A binder for this site on a bacterial glutathione gamma-glutamylcysteinyltransferase faces a mixed chemical problem. Much of the surface is made of loops, where lysines and an arginine lie among exposed leucine and tyrosine side chains, polar groups and a glutamate. Water solvates the charged and polar groups well, so a binder has to compensate for the water it displaces while also covering the nonpolar patches.

Target sequence: MADINPVYFDTEEGASLFNSADVKGHFWTICRFFISEKYLTYCGIASGVTILNSLGLEAPDEPQIYPYKMFTQDNLFTDEVLHRRRPLDVEKGGNTLEQLANILSVFDIQVDVCFADSMDVGACRNLLIETLKAPNRRVIIDFGRRTLGQKGNGHFSPLAAYHSGEDRFLLMDVARYKLPPCWVKGEMLYNAMTDIDSTSGRSRGFLVASNREVSPILPA

Starting minibinder, 63 residues: SKEQRELIDFLEDAYEFAEKVPEKDAEILIDMIYVLQRIKDLEERKKFMKKIEEFMKKIKEKQ

Backbone model:
């Protein structure tokens, strides 16, 4: 019987998958800025910070590393973000897919909300793969942990890679104190995103963040 | 650490429980969880975890 369970990154099999994976362009900058969620309910914030830094967006000043700039889970809450969602609200209740999208849309990126209940598994897989191949885009997954055989409920984390031969996505789990990154079968990932978020009453899904600064590409 | 994992497991269970109960009970439970995370003394934290468990049991008995 084929094993559809996650393959954890820090195992022999997980390392072999990374070495043979064909879509890895996002991994390098995501890995550079990969952080652990500050609170159990900060998975969306940690994911957002990770992908904003990985896209090279101009970050706020950060006093502890002056004159370097970097988004942090604290300085993400600019005045404009605070009008939409407050740190205490996130600490107590986390975020829905749309709430996280609203936070991230403050910054100079386009954020598209993709609910799993609005597309089939094939459409979802293709869009995720196309996004992972685009250097100016990033993906944050909102999924149900129980569908992956993990303890917990709803969770956010970015994707960093895809293995075409095994149909597995590399999920960079921001709960780093709890679980390593893992390779998730496309169908299993889709099923995990169909989990219902009790706060919104909608399915989970994913966000596609796109950097607005795109150089023209002319045909040869 | 073992103590950190036990606390995380407890918090995850409590948050899952809060999703399944009436909003008013959930608000109280979430406030208790907020307090729990700020208790530094291990003995006091264990006592408070027990109070949270008793509260969750009380909620179950009402349903």
């Amino acid at each position: 019987m084929a094993d559809i369970n996650p393959v954890y990154f820090d195992t022999e099999e997980g390392a072999s998958l990374f070495n043979s994976a064909d879509v890895k362009g996002h991994f390098w900058t995501i890995c550079r800025f990969f952080i652990s969620e500050k609170y159990l309910t900060y998975c969306g914030i940690a994911s957002g910070v990770t992908i904003l830094n990985s896209l090279g967006l101009e970050a706020p000043d950060e006093p502890q590393i002056y004159p370097y700039k970097m988004f942090t889970q604290d300085n993400l809450f600019t005045d404009e973000v605070l009008h939409r969602r407050r740190p205490l609200d996130v600490e107590k209740g986390g975020n829905t897919l749309e709430q996280l999208a609203n936070i991230l849309s403050v910054f100079d990126i386009q954020v598209d909300v993709c609910f799993a209940d609005s597309m089939d598994v094939g459409a979802c897989r293709n869009l995720l793969i196309e996004t992972l191949k685009a250097p100016n885009r990033r993906v944050i997954i909102d999924f149900g942990r129980r569908t992956l055989g993990q303890k917990g409920n709803g969770h956010f984390s970015p994707l960093a890679a895809y293995h075409s031969g095994e149909d597995r996505f590399l999920l960079m789990d921001v709960a780093r104190y709890k679980l390593p990154p893992c390779w998730v079968k496309g169908e299993m990932l889709y099923n995990a995103m169909t989990d219902i978020d009790s706060t919104s009453g909608r399915s989970r899904g994913f966000l596609v963040a796109s950097n607005r600064e795109v150089s023209p590409i002319l045909p040869a | 650490s073992k103590e950190q994992r036990e606390l995380i497991d407890f918090l995850e269970d409590a948050y899952e429980f809060a999703e399944k109960v009436p909003e008013k009970d959930a608000e109280i439970l979430i406030d208790m969880i907020y307090v729990l995370q700020r208790i530094k003394d291990l003995e006091e934290r264990k006592k408070f975890m027990k109070k949270i468990e008793e509260f969750m049991k009380k909620i179950k008995e009402k349903q």

None of these binders has been made or assayed; all structures and binding effects are predictions.

In the starting model, binder helix 1 runs along the target's loops and presents acidic side chains to target Arg146, Lys151 and Lys178. Binder helix 2 meets the helical stretch that carries target Leu88, Glu91 and Lys92. This design is the current lead until a variant outperforms it.

## Trial 1: Q37N

Q37N shortens Gln37, a residue in binder helix 2 with no stable target contact. The variant is predicted to keep about the same affinity, and the mutation is not retained. Asn37 only grazes target Glu91, while binder Tyr34 loses its contact with target Lys92. The shorter amide seems to add little in this setting.

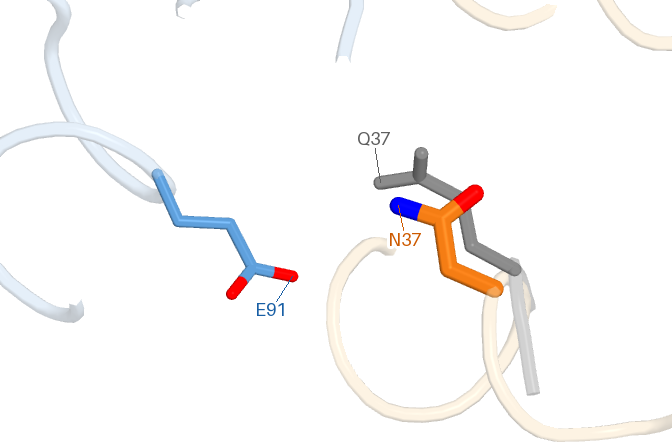
Q37N beside target Glu91, with the old side chain in gray, the new one in orange and the target in blue. Throughout, dashed lines are the polar contacts of just the one model drawn; the description keeps to bonds found in a majority of the models.

## Trial 2: D9W, E12D, Y15K

These mutations all fall in binder helix 1. Asp9 rests against target Lys151, and Glu12 touches target Leu40 and forms a salt bridge with Lys178. Tyr15 covers target Leu40 and Thr41 and hydrogen-bonds to the backbone of Glu91.

The predicted change in binding is a decrease, so the current lead stays. The variant cannot be placed reliably on the target. Losing the tyrosine ring is a plausible cost, but its effect is not separable from the other mutations.

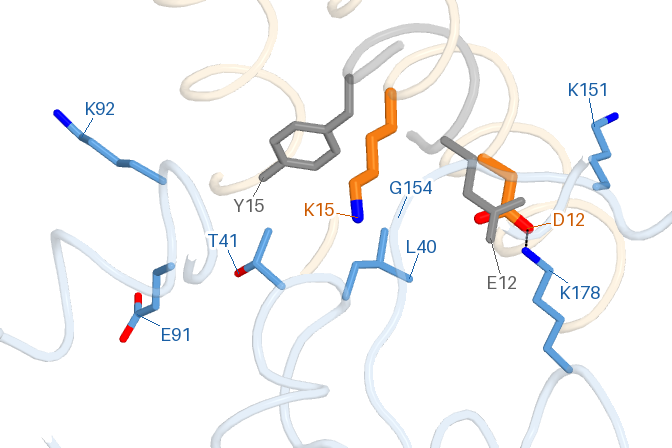
Y15K and E12D, with target residues including Leu40, Thr41, Glu91 and Lys178.

## Trial 3: I8V, D9M, Y15G

Again in helix 1, I8V trims the side chain lying against target Tyr177, D9M replaces the acid beside target Lys151, and Y15G removes the ring over target Leu40 and Thr41.

The takeaway is that predicted binding deteriorates, and the set is dropped. No dependable binding geometry emerges. Glycine offers no side chain for packing and tends to destabilize helices, although the changes at positions 8 and 9 could also contribute.

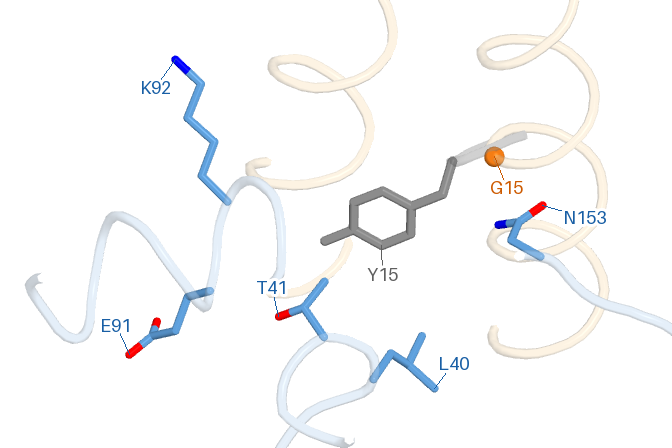
Y15G, with target Leu40, Thr41, Glu91, Lys92 and Asn153.

## Trial 4: E16R

E16R reverses a charge in binder helix 1, where Glu16 pairs with target Arg146 and lies along Gly152 and Asn153. The variant loses predicted affinity and is set aside. Its position on the target is uncertain, but the likely explanation is electrostatic: a salt bridge gives way to a bulky cation facing another arginine.

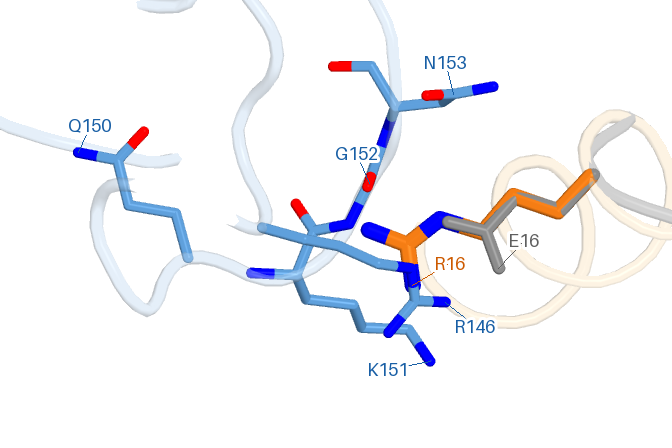
E16R overlaid on the earlier design's pose, near target Arg146 and residues Gln150 to Asn153.

## Trial 5: R5N, D13L

In binder helix 1, R5N changes a residue with no persistent target partner, and D13L removes the carboxylate that bridges to target Lys151. The computed effect on binding is a decrease, and neither mutation is kept. The modelled complex is too uncertain to show new contacts. Leucine cannot balance the lysine's charge, which may explain the loss, though an effect of R5N is not excluded.

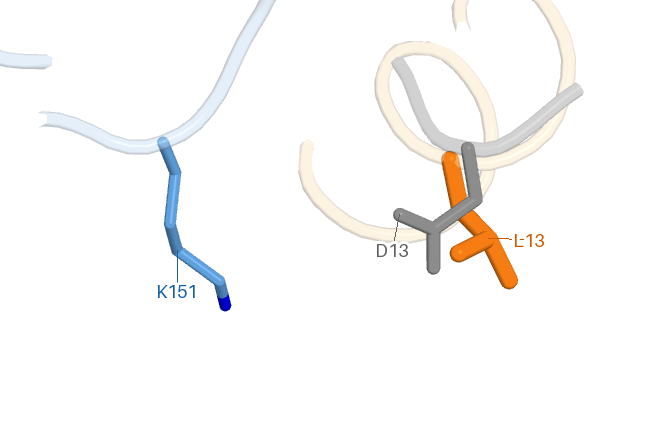
D13L next to target Lys151.

## Trial 6: E12D, E19D, I30R

Two acids in binder helix 1 are shortened: Glu12, which contacts target Leu40 and Lys178, and Glu19, which hydrogen-bonds to target Asn153. In helix 2, arginine replaces Ile30, which leans on target Lys92.

Here predicted binding improves, and the variant becomes the current lead. Asp12 keeps the Lys178 salt bridge and touches target Gly152 in place of Leu40. Asp19 holds Asn153 and adds a backbone hydrogen bond with target Ser198, while Arg30 still lies against Lys92. Shorter acids may fit these loops more closely, but no single mutation can take the credit. E12D, also present in trial 2, is evidently tolerable in different company.

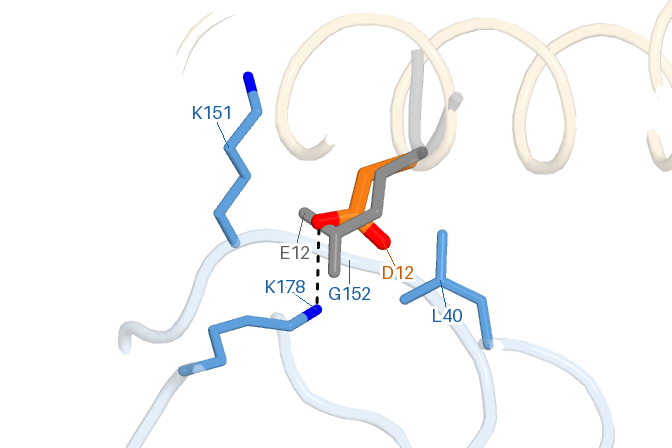
E12D among target Leu40, Lys151, Gly152 and Lys178.

## Trial 7: D9Y, E16N, Y34F

D9Y puts a ring where binder Asp9 meets target Lys151, and E16N neutralizes the partner of target Arg146. Y34F removes the hydroxyl from a helix 2 tyrosine nestled against target Leu88, Glu91 and Lys92.

This variant is predicted to lose a great deal of affinity, and the current lead stands. It has no trustworthy bound arrangement. Loss of the Arg146 salt bridge would agree with trial 4, but the other mutations may share the blame.

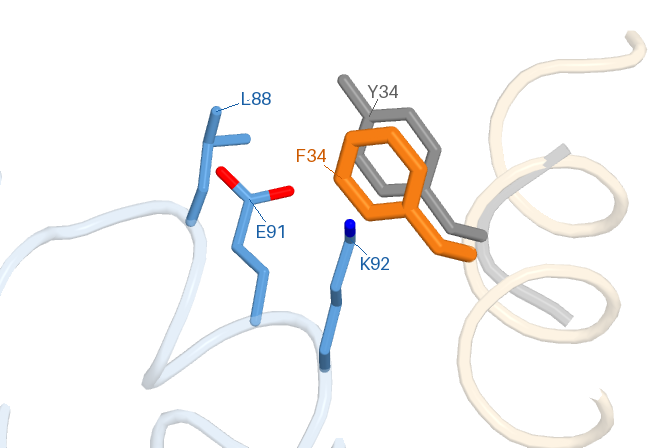
Y34F, with target Leu88, Glu91 and Lys92.

## Trial 8: L11K

L11K places a lysine in binder helix 1, where Leu11 of the current lead touches target Leu40. The predicted change in binding is a large increase, and the mutation is carried forward.

Lys11 still contacts Leu40, presumably through its methylene chain. Elsewhere, binder Asp12 now reaches Leu40 and binder Gln37 hydrogen-bonds to target Glu91, while Asp19 gives up its backbone bond with target Ser198. Lysine may preserve the packing while its charged tip faces water, letting the binder settle differently. These modest shifts do not fully explain the size of the gain.

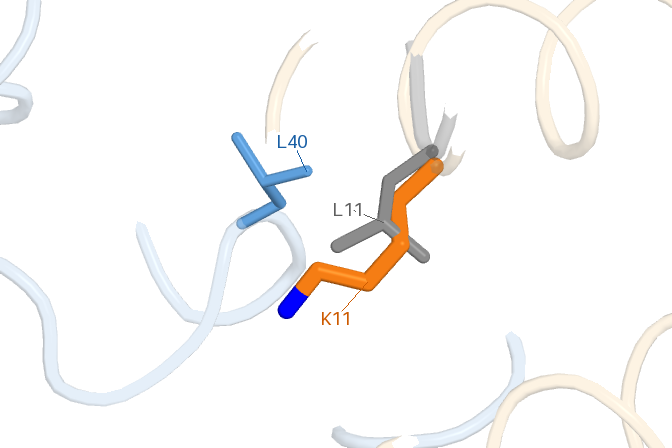
L11K beside target Leu40.

## Trial 9: E3H, Q37N

E3H alters a helix 1 residue with no lasting target contact. Q37N returns, this time replacing a glutamine that hydrogen-bonds to target Glu91.

The takeaway for this pair is that modelled binding improves, and both join the current lead. Asn37 keeps the Glu91 bond and also meets target Tyr39, while His3 finds no steady partner. The contrast with trial 1 suggests that the value of asparagine depends on the surrounding interface, though His3 could be helping indirectly.

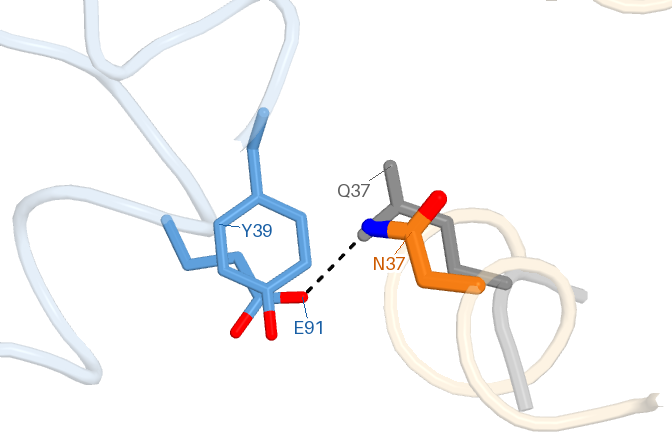
Q37N, with target Tyr39 and Glu91.

## Trial 10: D12I

D12I substitutes a branched hydrocarbon for binder Asp12, which touches target Leu40 and pairs with Lys178. The variant loses computed affinity and is not adopted. Ile12 sits against target Leu40 and Lys151, and binder Glu16 picks up contact with target Asn153, but the Lys178 salt bridge is gone. Added packing apparently does not repay the lost charge pair.

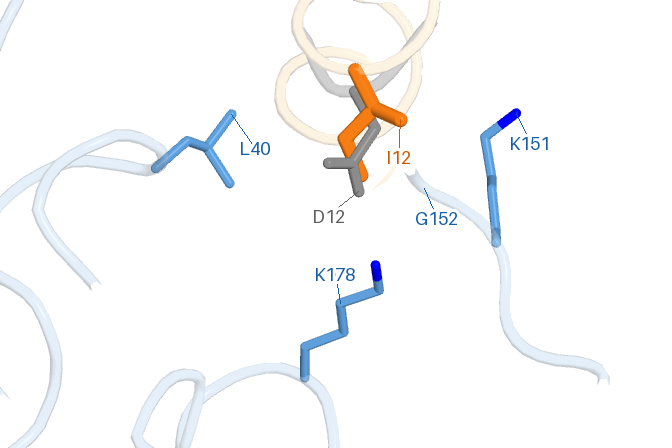
D12I among target Leu40, Lys151, Gly152 and Lys178.

## Trial 11: H3F, D12E, D19E

H3F changes a binder position outside the interface. D12E and D19E restore the starting glutamates, where Asp12 engages target Leu40 and Lys178 and Asp19 bonds to target Asn153.

The expected change in binding is a decrease, leaving the current lead in place. Glu12 keeps the same partners, but Glu19 loses the hydrogen bond and merely brushes target Asn153 and Ser198. Binder Glu16 gains contact with Asn153, and binder Arg30 loses a hydrogen bond that it makes to the target Lys92 backbone in the current lead. The longer acid at position 19 may fit poorly, although this trial does not isolate it.

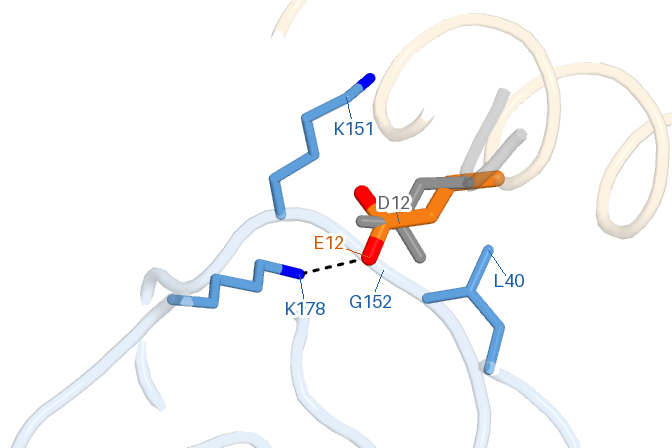
D12E, with target Leu40, Lys151, Gly152 and Lys178.

## Trial 12: I8L

I8L moves the branch point of binder Ile8, which rests on target Tyr177. Predicted binding deteriorates, so isoleucine stays. Leu8 touches both Tyr177 and target Leu40, but binder Asn37 loses contact with target Tyr39. Shape seems to matter here, with a local gain in packing perhaps disturbing the fit of the other helix.

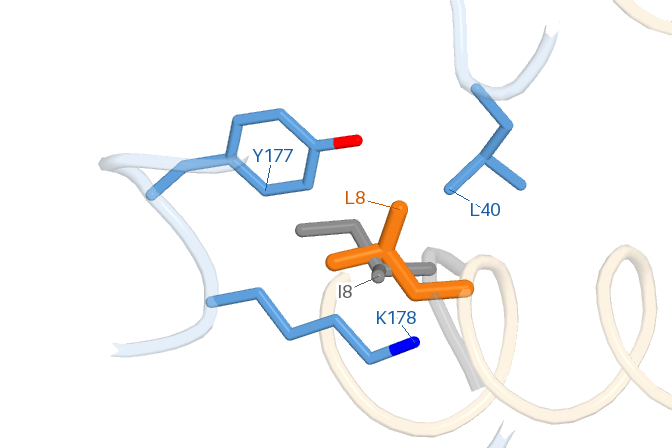
I8L near target Leu40, Tyr177 and Lys178.

## Trial 13: V21I, K24E, R38H

V21I in the binder's loop and K24E in helix 2 affect residues without regular target contacts. R38H replaces the helix 2 arginine that forms a salt bridge with target Glu91.

The variant roughly keeps its predicted affinity, and the current lead is unchanged. His38 lies against Glu91 and hydrogen-bonds to it, which may substitute for the salt bridge. Ile21 and Glu24 remain unengaged.

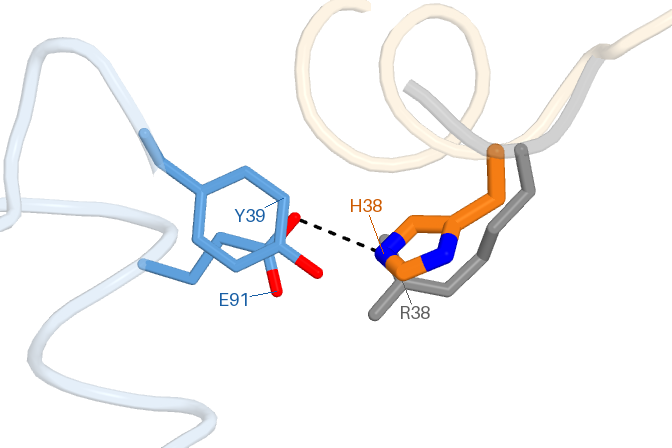
R38H, with target Tyr39 and Glu91.

## Trial 14: F10T, R38H

R38H again removes the arginine paired with target Glu91, now alongside F10T, at a helix 1 position with no consistent target contact. The predicted change in binding is a large decrease, and both are discarded.

His38 meets Glu91 as in trial 13, and Thr10 has no stable target partner. Binder Asp12 even gains contact with target Gly152, and binder Tyr15 bonds to the Glu91 backbone, so the contacts do not explain the loss. Because R38H is tolerated in trial 13, suspicion falls on F10T: the phenylalanine may support the binder's own fold.

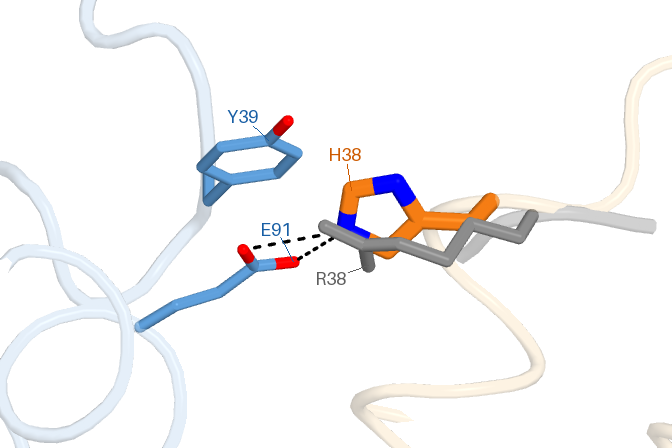
R38H shown beside target Glu91 and Tyr39.

## Trial 15: R5Q, I8L, D12E

In binder helix 1, R5Q changes an unengaged arginine, I8L alters the residue on target Tyr177, and D12E lengthens the acid at target Leu40 and Lys178.

The takeaway is that computed binding deteriorates, and none is retained. Leu8 again touches Leu40 as well as Tyr177, Glu12 preserves the aspartate's contacts, and Gln5 makes no steady ones. I8L is unfavorable alone and could account for the result, so this says little about the other two.

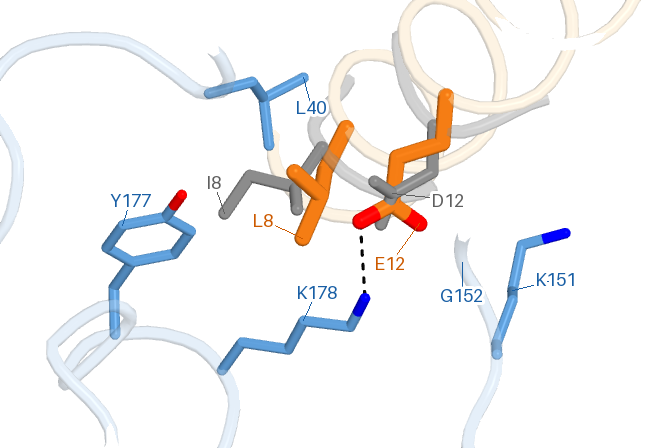
D12E and I8L, with target residues including Leu40, Tyr177 and Lys178.

## What the predictions favor

The best design overall comes from trial 9. It carries E3H, L11K, E12D, E19D, I30R and Q37N, has a confidently modelled interface, and is predicted to bind far better than the start.

Final sequence: SKHQRELIDFKDDAYEFADKVPEKDAEILRDMIYVLNRIKDLEERKKFMKKIEEFMKKIKEKQ

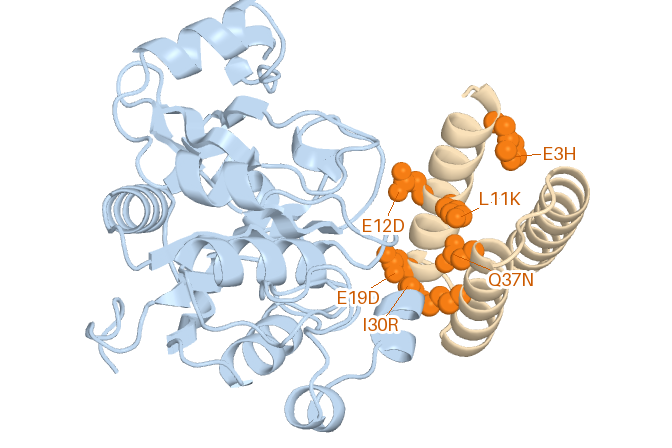
The whole final complex, with the target in pale blue, the binder in pale orange and side chains that differ from the start as orange spheres.

On binder helix 1, the predictions favor acids matched to the target's cations: Asp12 to Lys178, Asp13 to Lys151 and Glu16 to Arg146. Single mutations support this at positions 12 and 16. Aspartate appears preferable to glutamate at position 12 and at position 19, which bonds to target Asn153, but that evidence comes only from combined mutations. For packing, the favored residues are Ile8 against target Tyr177, Lys11 rather than leucine against Leu40, and Tyr15 over Leu40 and Thr41.

On helix 2, the favored design holds target Lys92 with Arg30 and Asp31, lays Tyr34 across target Leu88, Glu91 and Lys92, and gives Glu91 polar partners in Asn37 and Arg38. Histidine appears tolerable at position 38.

The predictions argue against arginine at binder position 16, a hydrophobic replacement for the acid at 12, and leucine at 8. Less directly, they caution against removing Asp13, Tyr15 or Phe10, even though Phe10 has no steady contact with the target.